Editing a nanobody against a KTSC domain-containing protein

Target, a KTSC domain-containing protein from Salisediminibacterium: MEQTTIRDGYFDHLKFDDSNKQLHVRFSSGKYFLHYEVNKFDYIGLLSSSQMRRYYEDTILKKYPPEDMKN

Starting nanobody: QVQLQESGGGLVQAGGSLRLSCAASGRTLRDFNMGWFRKAPGKEREFVAAIIRGSDITYYADSVKGRFAFSRDNAKNTVYLQMNSLKPEDTAVYYCVAQDPDGSSGGSLKPKYYWGQGTQVTVSS

The predicted pose of the binder on its target:
């Protein structure tokens, strides 16, 4: 399981579950989205993008509709 | 546009090693995240390994961690996948891929992918 702390005012941290191909996104707001069947290379693109928020909104959110993880 | 040519595949006994190469032309591979995927008959194409542009940080699928090592040689515009302790389950066509994460289409920020033609790896028991 890969975890990356971002702390950019939008993302808090990202966690990628390789075994289940799931992307966990925790936002600075405290919101938590789970994305299913995520291609690892799309996630790697997110990590290396010069505009991570825009990439996420334009690619990940559109391609992989999330489940809002209520607690 | 970038073109990718894989090589180094073949037949090997279980426990053996192979080194795959992927040579890039048209553009420097420094600008790309590079990856390897594999496709076995009756299975979905699956991620194997990636190396991140700039930092050369590597990522591996759990099934290959500790056995495979990914490296980049910018001077030769080539990336390598060293495959050790090979198992019959590693048998597949291996594809090299280049990803430009800052690609764009119609004002949207979308990654752009360039794929090689594949090289066969067969691991016998």
């Amino acid at each position: 399981m890969e975890q990356t702390t971002i702390r950019d005012g939008y993302f808090d941290h990202l966690k990628f579950d390789d075994s289940n191909k799931q992307l966990h996104v925790r936002f600075s707001s405290g919101k938590y989205f789970l994305h299913y069947e995520v291609n690892k290379f799309d996630y790697i693109g997110l990590l290396s993008s010069s505009q991570m928020r825009r990439y996420y909104e334009d690619t990940i959110l559109k391609k992989y509709p999330p489940e809002d993880m209520k607690n | 546009q970038v073109q990718l040519q894989e090589s180094g595949g073949g037949l090997v006994q279980a426990g053996g090693s192979l080194r795959l190469s992927c040579a890039a032309s048209g553009r420097t591979l420094r600008d790309f995240n590079m990856g390897w995927f594999r496709k076995a008959p009756g299975k979905e194409r699956e991620f194997v390994a990636a190396i991140i542009r700039g930092s050369d940080i590597t990522y591996y699928a759990d099934s290959v961690k500790g056995r495979f090592a990914f490296s980049r040689d910018n001077a030769k515009n080539t990336v390598y996948l060293q495959m050790n302790s090979l198992k019959p389950e590693d048998t597949a066509v291996y594809y090299c891929v280049a990803q430009d994460p800052d690609g764009s289409s119609g004002g949207s920020l979308k990654p752009k992918y360039y794929w090689g033609q594949g090289t066969q790896v067969t691991v016998s028991s």

The site is largely helical. Target residues Lys40 to Ser48 face the nanobody's framework and CDR loops, with Phe41 and Ile44 as the main hydrophobic surface. CDR3 continues past the target's Ser50 and Gln51 to a helix carrying Arg54, Tyr55, Asp58 and Thr59. Numbering is sequential along each chain and follows no antibody scheme. All structures here are predicted, and effects on binding are computed from them rather than measured.

The first mutant combines M34I, R53T and S108Y, and is predicted to bind more tightly than the starting nanobody. In CDR3, Ser108 only grazes the target's Arg54 and Asp58, whereas tyrosine lies against Asp58 and Lys62. Binder Asp102 also settles against target Ser49. Ile34 in CDR1 stays marginal, and Thr53 in CDR2 makes no lasting contact. The added ring is a plausible cause, though the edits are not separated. This mutant becomes the current lead.

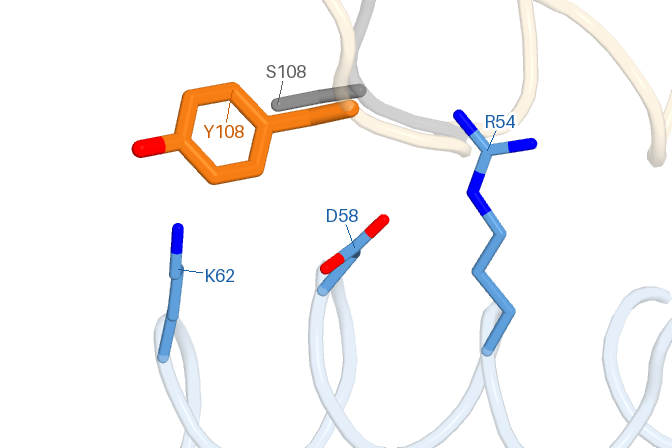
S108Y beside target Arg54, Asp58 and Lys62, with the old side chain in gray, the new one in orange and the target's residues in blue. Dashes in these pictures mark polar contacts in a single prediction; the description keeps to bonds found in a majority of the models.

Q99I is predicted to diminish binding sharply. Gln99 in CDR3 rests on the target's Phe41 and hydrogen-bonds to its backbone, which an isoleucine side chain cannot do. The mutant yields no reliable pose, so its contacts cannot be interpreted. The current lead stands.

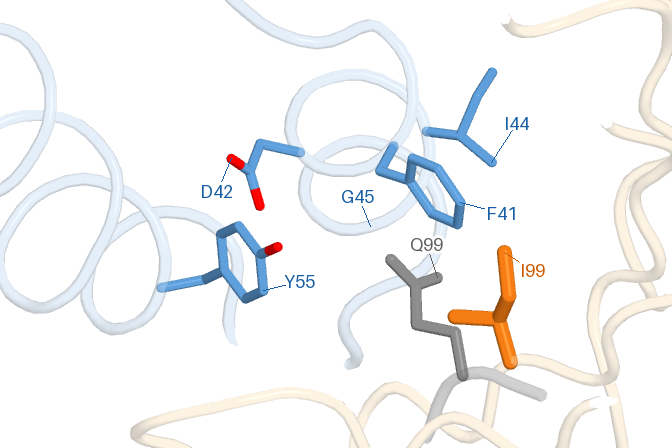
Q99I with target Phe41, Asp42, Ile44, Gly45 and Tyr55.

Together, I34W, Y59F and L109H underperform in silico. Leu109 in CDR3 nestles among the target's Gln51, Arg54 and Tyr55, while its backbone bonds to Asp58 and Thr59. Histidine holds none of this, and the backbone bond from binder Gly107 to target Arg54 also goes. Phe59 in CDR2 trades target Glu2 for Lys40, and Trp34 remains peripheral. Dislodging this part of CDR3 is the likeliest cost, and the edits are dropped.

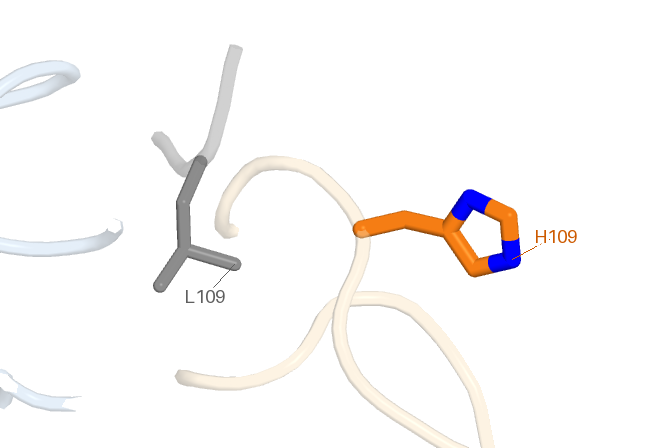
L109H, with the old binder laid onto the new pose and no target residue close enough to draw.

K110Y leaves predicted binding about the same. Lys110 in CDR3 only brushes the target's Asp58 and Thr59, while tyrosine packs against both and hydrogen-bonds to the Asp58 backbone. These contacts bring no evident benefit, so the current lead keeps lysine.

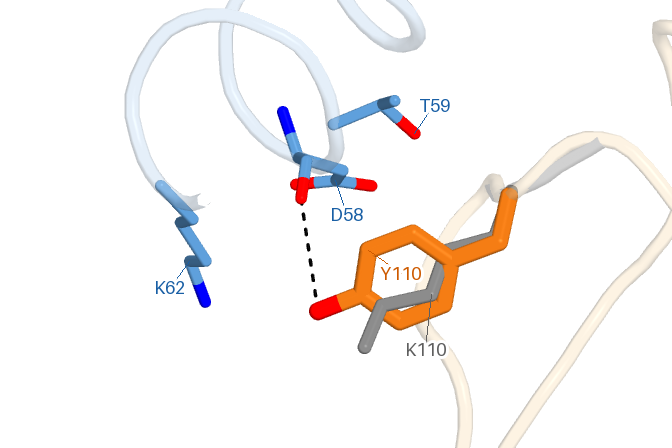
K110Y with target Asp58, Thr59 and Lys62.

The CDR3 pair G103S and S104Y is predicted to boost binding. Neither original residue holds on to the target, nor does Ser103. Tyr104, however, lies against the target's Arg54 and hydrogen-bonds to it and to Gln51. Aromatic rings pair well with arginine's flat, charged group, so the tyrosine probably contributes, although it is not tested alone. Both edits enter the current lead.

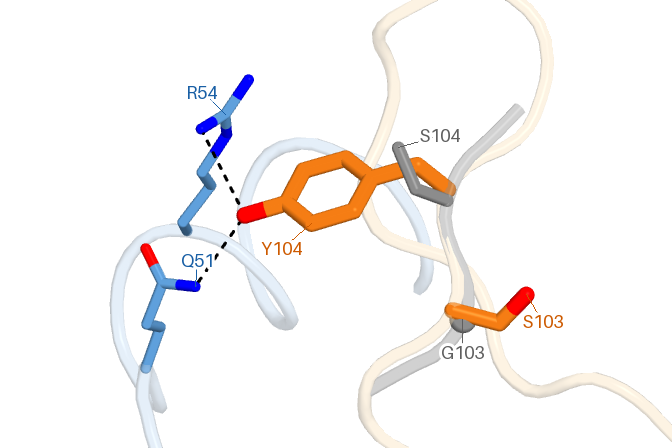
S104Y and G103S with target Gln51 and Arg54.

With Y59D and Y104A, the nanobody is predicted to bind more weakly. Tyr59 covers the target's Glu2, Lys40 and Ile44. Aspartate forms a salt bridge with Lys40 but gives up that packing and brings negative charge near target Glu2 and Asp18. Ala104 scarcely reaches target Arg54. Either loss could account for the result, and neither edit is kept.

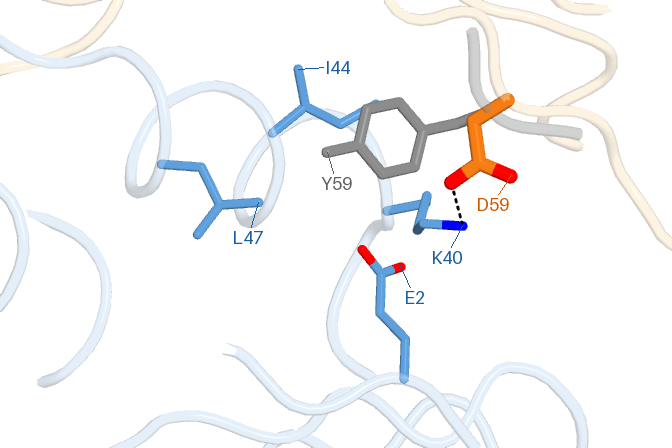
Y59D with target Glu2, Lys40, Ile44 and Leu47.

F32Y makes no appreciable difference in silico. Neither ring at this CDR1 position stays in contact with the target, so the added hydroxyl has no apparent partner there. Phe32 is retained.

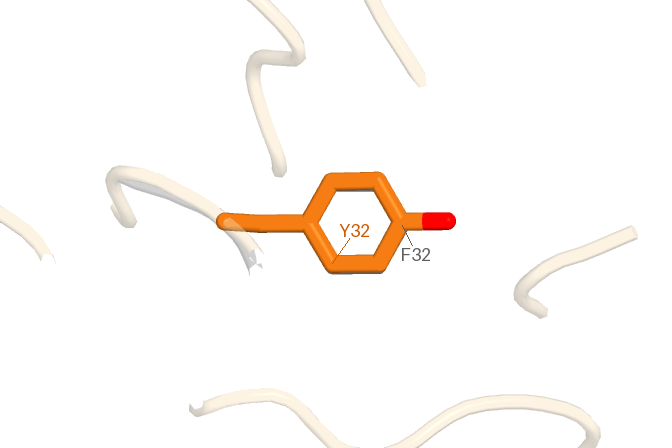
F32Y, with no target residue close enough to draw.

The Y104W mutant is predicted to bind about as tightly as the current lead. Tryptophan still lies on the target's Arg54 but lacks tyrosine's hydrogen bonds to that residue and Gln51. This suggests that aromatic packing matters more here than those bonds do. Tyr104 stays.

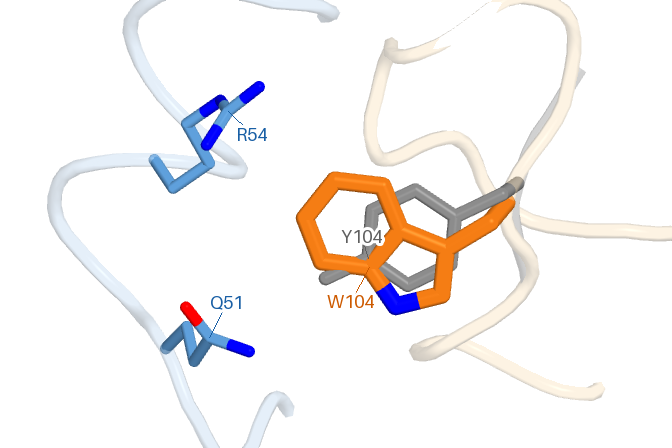
Y104W with target Gln51 and Arg54.

G54R outperforms the current lead in silico. Neither glycine nor arginine at this CDR2 position has a persistent contact with the target, so the contacts do not explain the gain. An effect on loop shape or overall charge is conceivable. The edit is carried forward into the current lead.

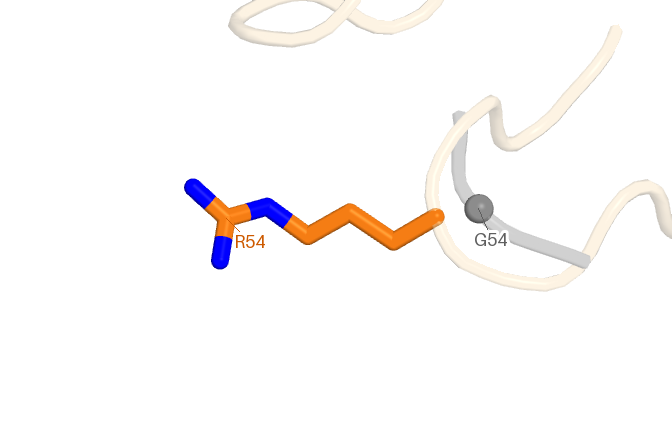
G54R, with no target residue close enough to draw.

Y113F is predicted to diminish binding severely. Tyr113 in CDR3 packs against the target's Phe41 and hydrogen-bonds to both the side chain and backbone of Asp42. Phenylalanine preserves the packing and loses the bonds. Since only a hydroxyl is removed, the polar link to Asp42 appears central to this interface. The edit is discarded.

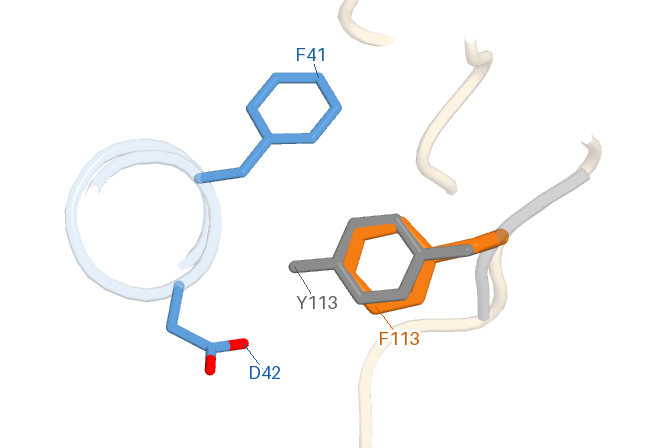
Y113F with target Phe41 and Asp42.

A mutant carrying Q99I and P111W underperforms by a wide margin in silico. Ile99 touches the target's Phe41 and Tyr55 without bonding to the Phe41 backbone. In CDR3, Pro111 sits on target Tyr55 and Thr59, and tryptophan spreads further to Arg54 and Asp58, while binder Tyr108 loses its packing. Q99I alone already carries a large predicted penalty, so the tryptophan's own effect is unclear. The current lead is unchanged.

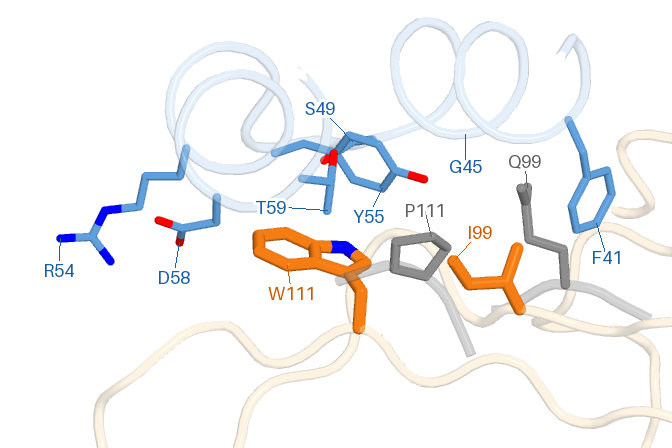
P111W and Q99I with target residues including Phe41, Arg54, Tyr55, Asp58 and Thr59.

Q99V is predicted to bind far more weakly than the current lead. Valine still touches the target's Phe41 but cannot make glutamine's bond to its backbone, and binder Asp102 stops packing against target Ser49. Hydrophobic contact alone seems insufficient at position 99, even from a smaller side chain. Glutamine stays.

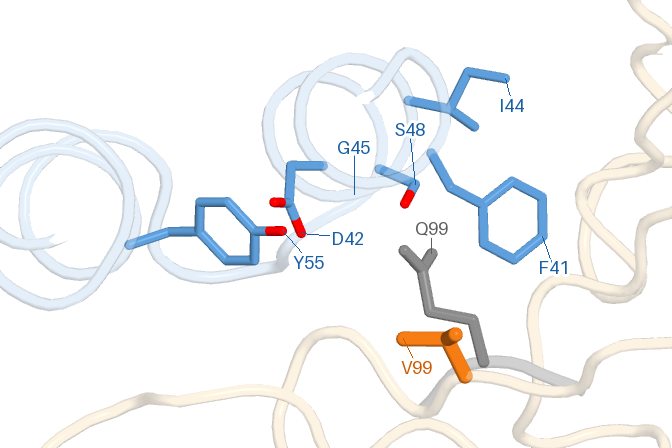
Q99V with target residues including Phe41, Asp42, Ile44 and Gly45.

Combining Y59M with Q99W is predicted to diminish binding greatly. Trp99 keeps a hydrogen bond to the target's Phe41 backbone and reaches Ile44, but binder Asn33 and Ala50 lose touch with Phe41. Met59 retains target Ile44 while giving up tyrosine's contacts with Glu2 and Leu47. The bulky indole may disturb the fit around Phe41, though the methionine could share the blame. Neither edit is adopted.

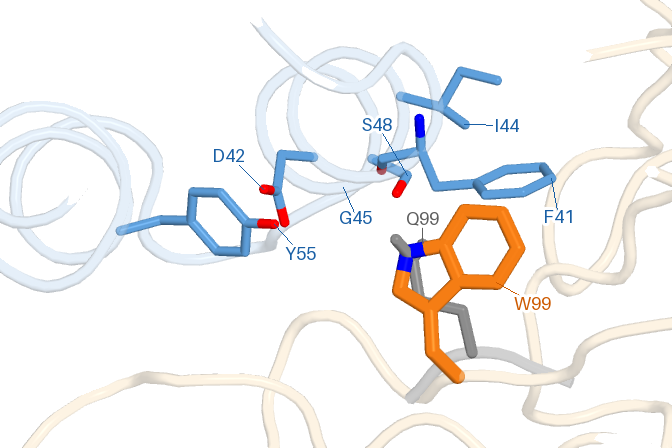
Q99W with target residues including Phe41, Ile44, Gly45 and Ser48.

Y104S with Y113D underperforms heavily in silico. Ser104 is too short to cover the target's Arg54. Asp113 hardly meets target Phe41 and loses the bonds to Asp42, for which another carboxylate is a poor partner. Binder Asp102 and Tyr108 shed packing too, suggesting a wider loosening of CDR3. The current lead keeps both tyrosines.

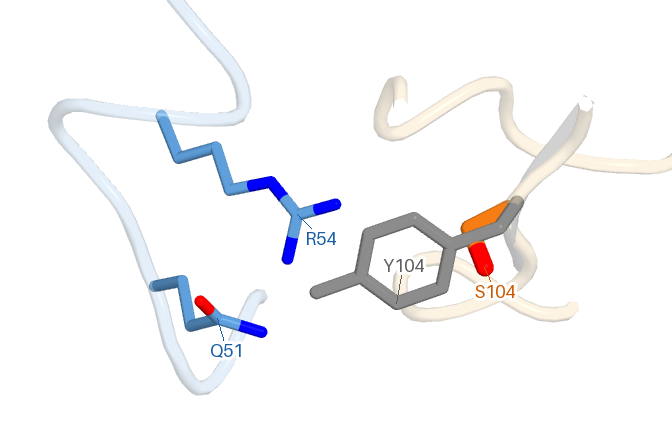
Y104S with target Gln51 and Arg54.

The mutant with Y104W, P111Y and Y113F is predicted to bind much more weakly. Trp104 packs against the target's Gln51, Arg54 and Tyr55, and Tyr111 hydrogen-bonds to Asp42 and Lys63. Phe113 again lacks the bonds to target Asp42, and binder Gln99 loses its bond to the Phe41 backbone. Y113F could explain the drop by itself, and reaching Asp42 from position 111 does not appear to rescue it. All three edits are set aside.

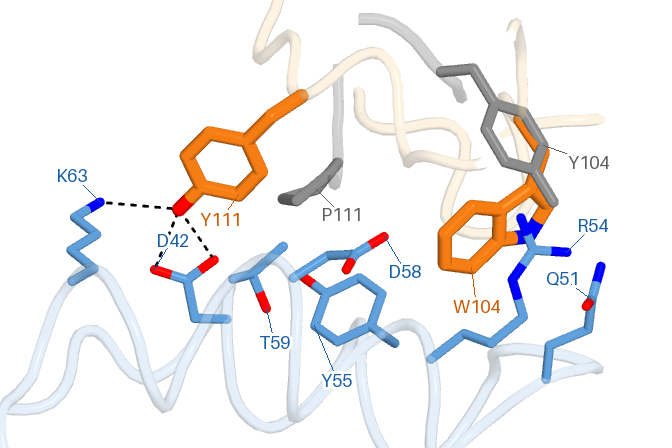
Y104W and P111Y with target residues including Asp42, Gln51, Arg54, Tyr55 and Lys63.

I52L with Y113K is predicted to diminish binding. Leu52 in CDR2 meets the target's Ile44 and Ser48, just as isoleucine does. Lys113 still packs on target Phe41 and forms a salt bridge with Asp42, but sits near the like-charged Lys63, and binder Gln99 loses its bond to the Phe41 backbone. The penalty is milder than for Y113F, perhaps because Asp42 still has a partner at this position. The current lead is retained.

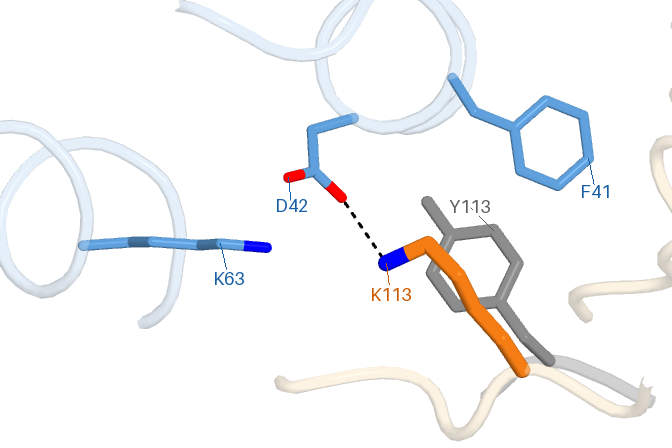
Y113K with target Phe41, Asp42 and Lys63.

The best design overall carries M34I, R53T, G54R, G103S, S104Y and S108Y. It is predicted to bind far more tightly than the starting nanobody, with a confidently modelled interface.

Final nanobody: QVQLQESGGGLVQAGGSLRLSCAASGRTLRDFNIGWFRKAPGKEREFVAAIITRSDITYYADSVKGRFAFSRDNAKNTVYLQMNSLKPEDTAVYYCVAQDPDSYSGGYLKPKYYWGQGTQVTVSS

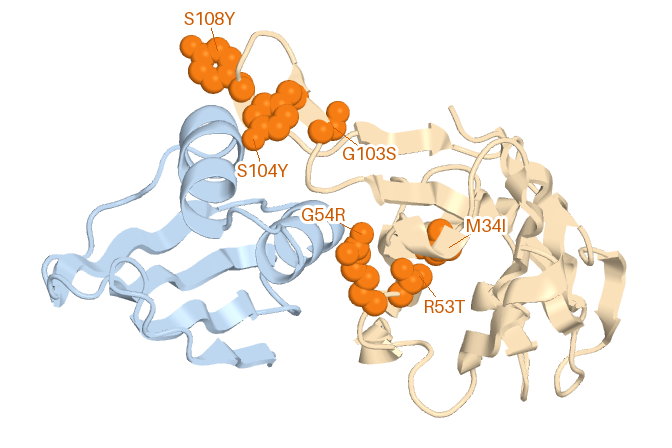
The whole final complex, with the target in pale blue, the binder in pale orange and side chains that differ from the start as orange spheres.

Against this target, the predictions favor a binder that surrounds Phe41 while satisfying the polar groups beside it. Binder position 99 does best with glutamine, a slender donor to the target's Phe41 backbone. Position 113 does best with tyrosine, whose ring meets target Phe41 and whose hydroxyl reaches Asp42. Binder Phe37, Phe47, Ala50, Ile52, Tyr59 and Val97 supply the surrounding packing on target Phe41 and Ile44.

Along the target's Arg54 helix, the favored designs keep Leu109 and Pro111 against Tyr55, place an aromatic residue at 104 over Arg54, and set Tyr108 against Asp58 and Lys62, though much of this evidence comes from combined edits. Arginine at binder position 54 is also favored, for no visible reason.

The clearest things to avoid are branched aliphatic residues at 99 and loss of the hydroxyl at 113. More tentatively, the predictions disfavor tryptophan at 99, charged residues at 113, histidine at 109, small residues at 104 and an acid at 59 near the target's Glu2 and Asp18. Extra contacts elsewhere do not make up, in these models, for losing the polar links to target Phe41 and Asp42.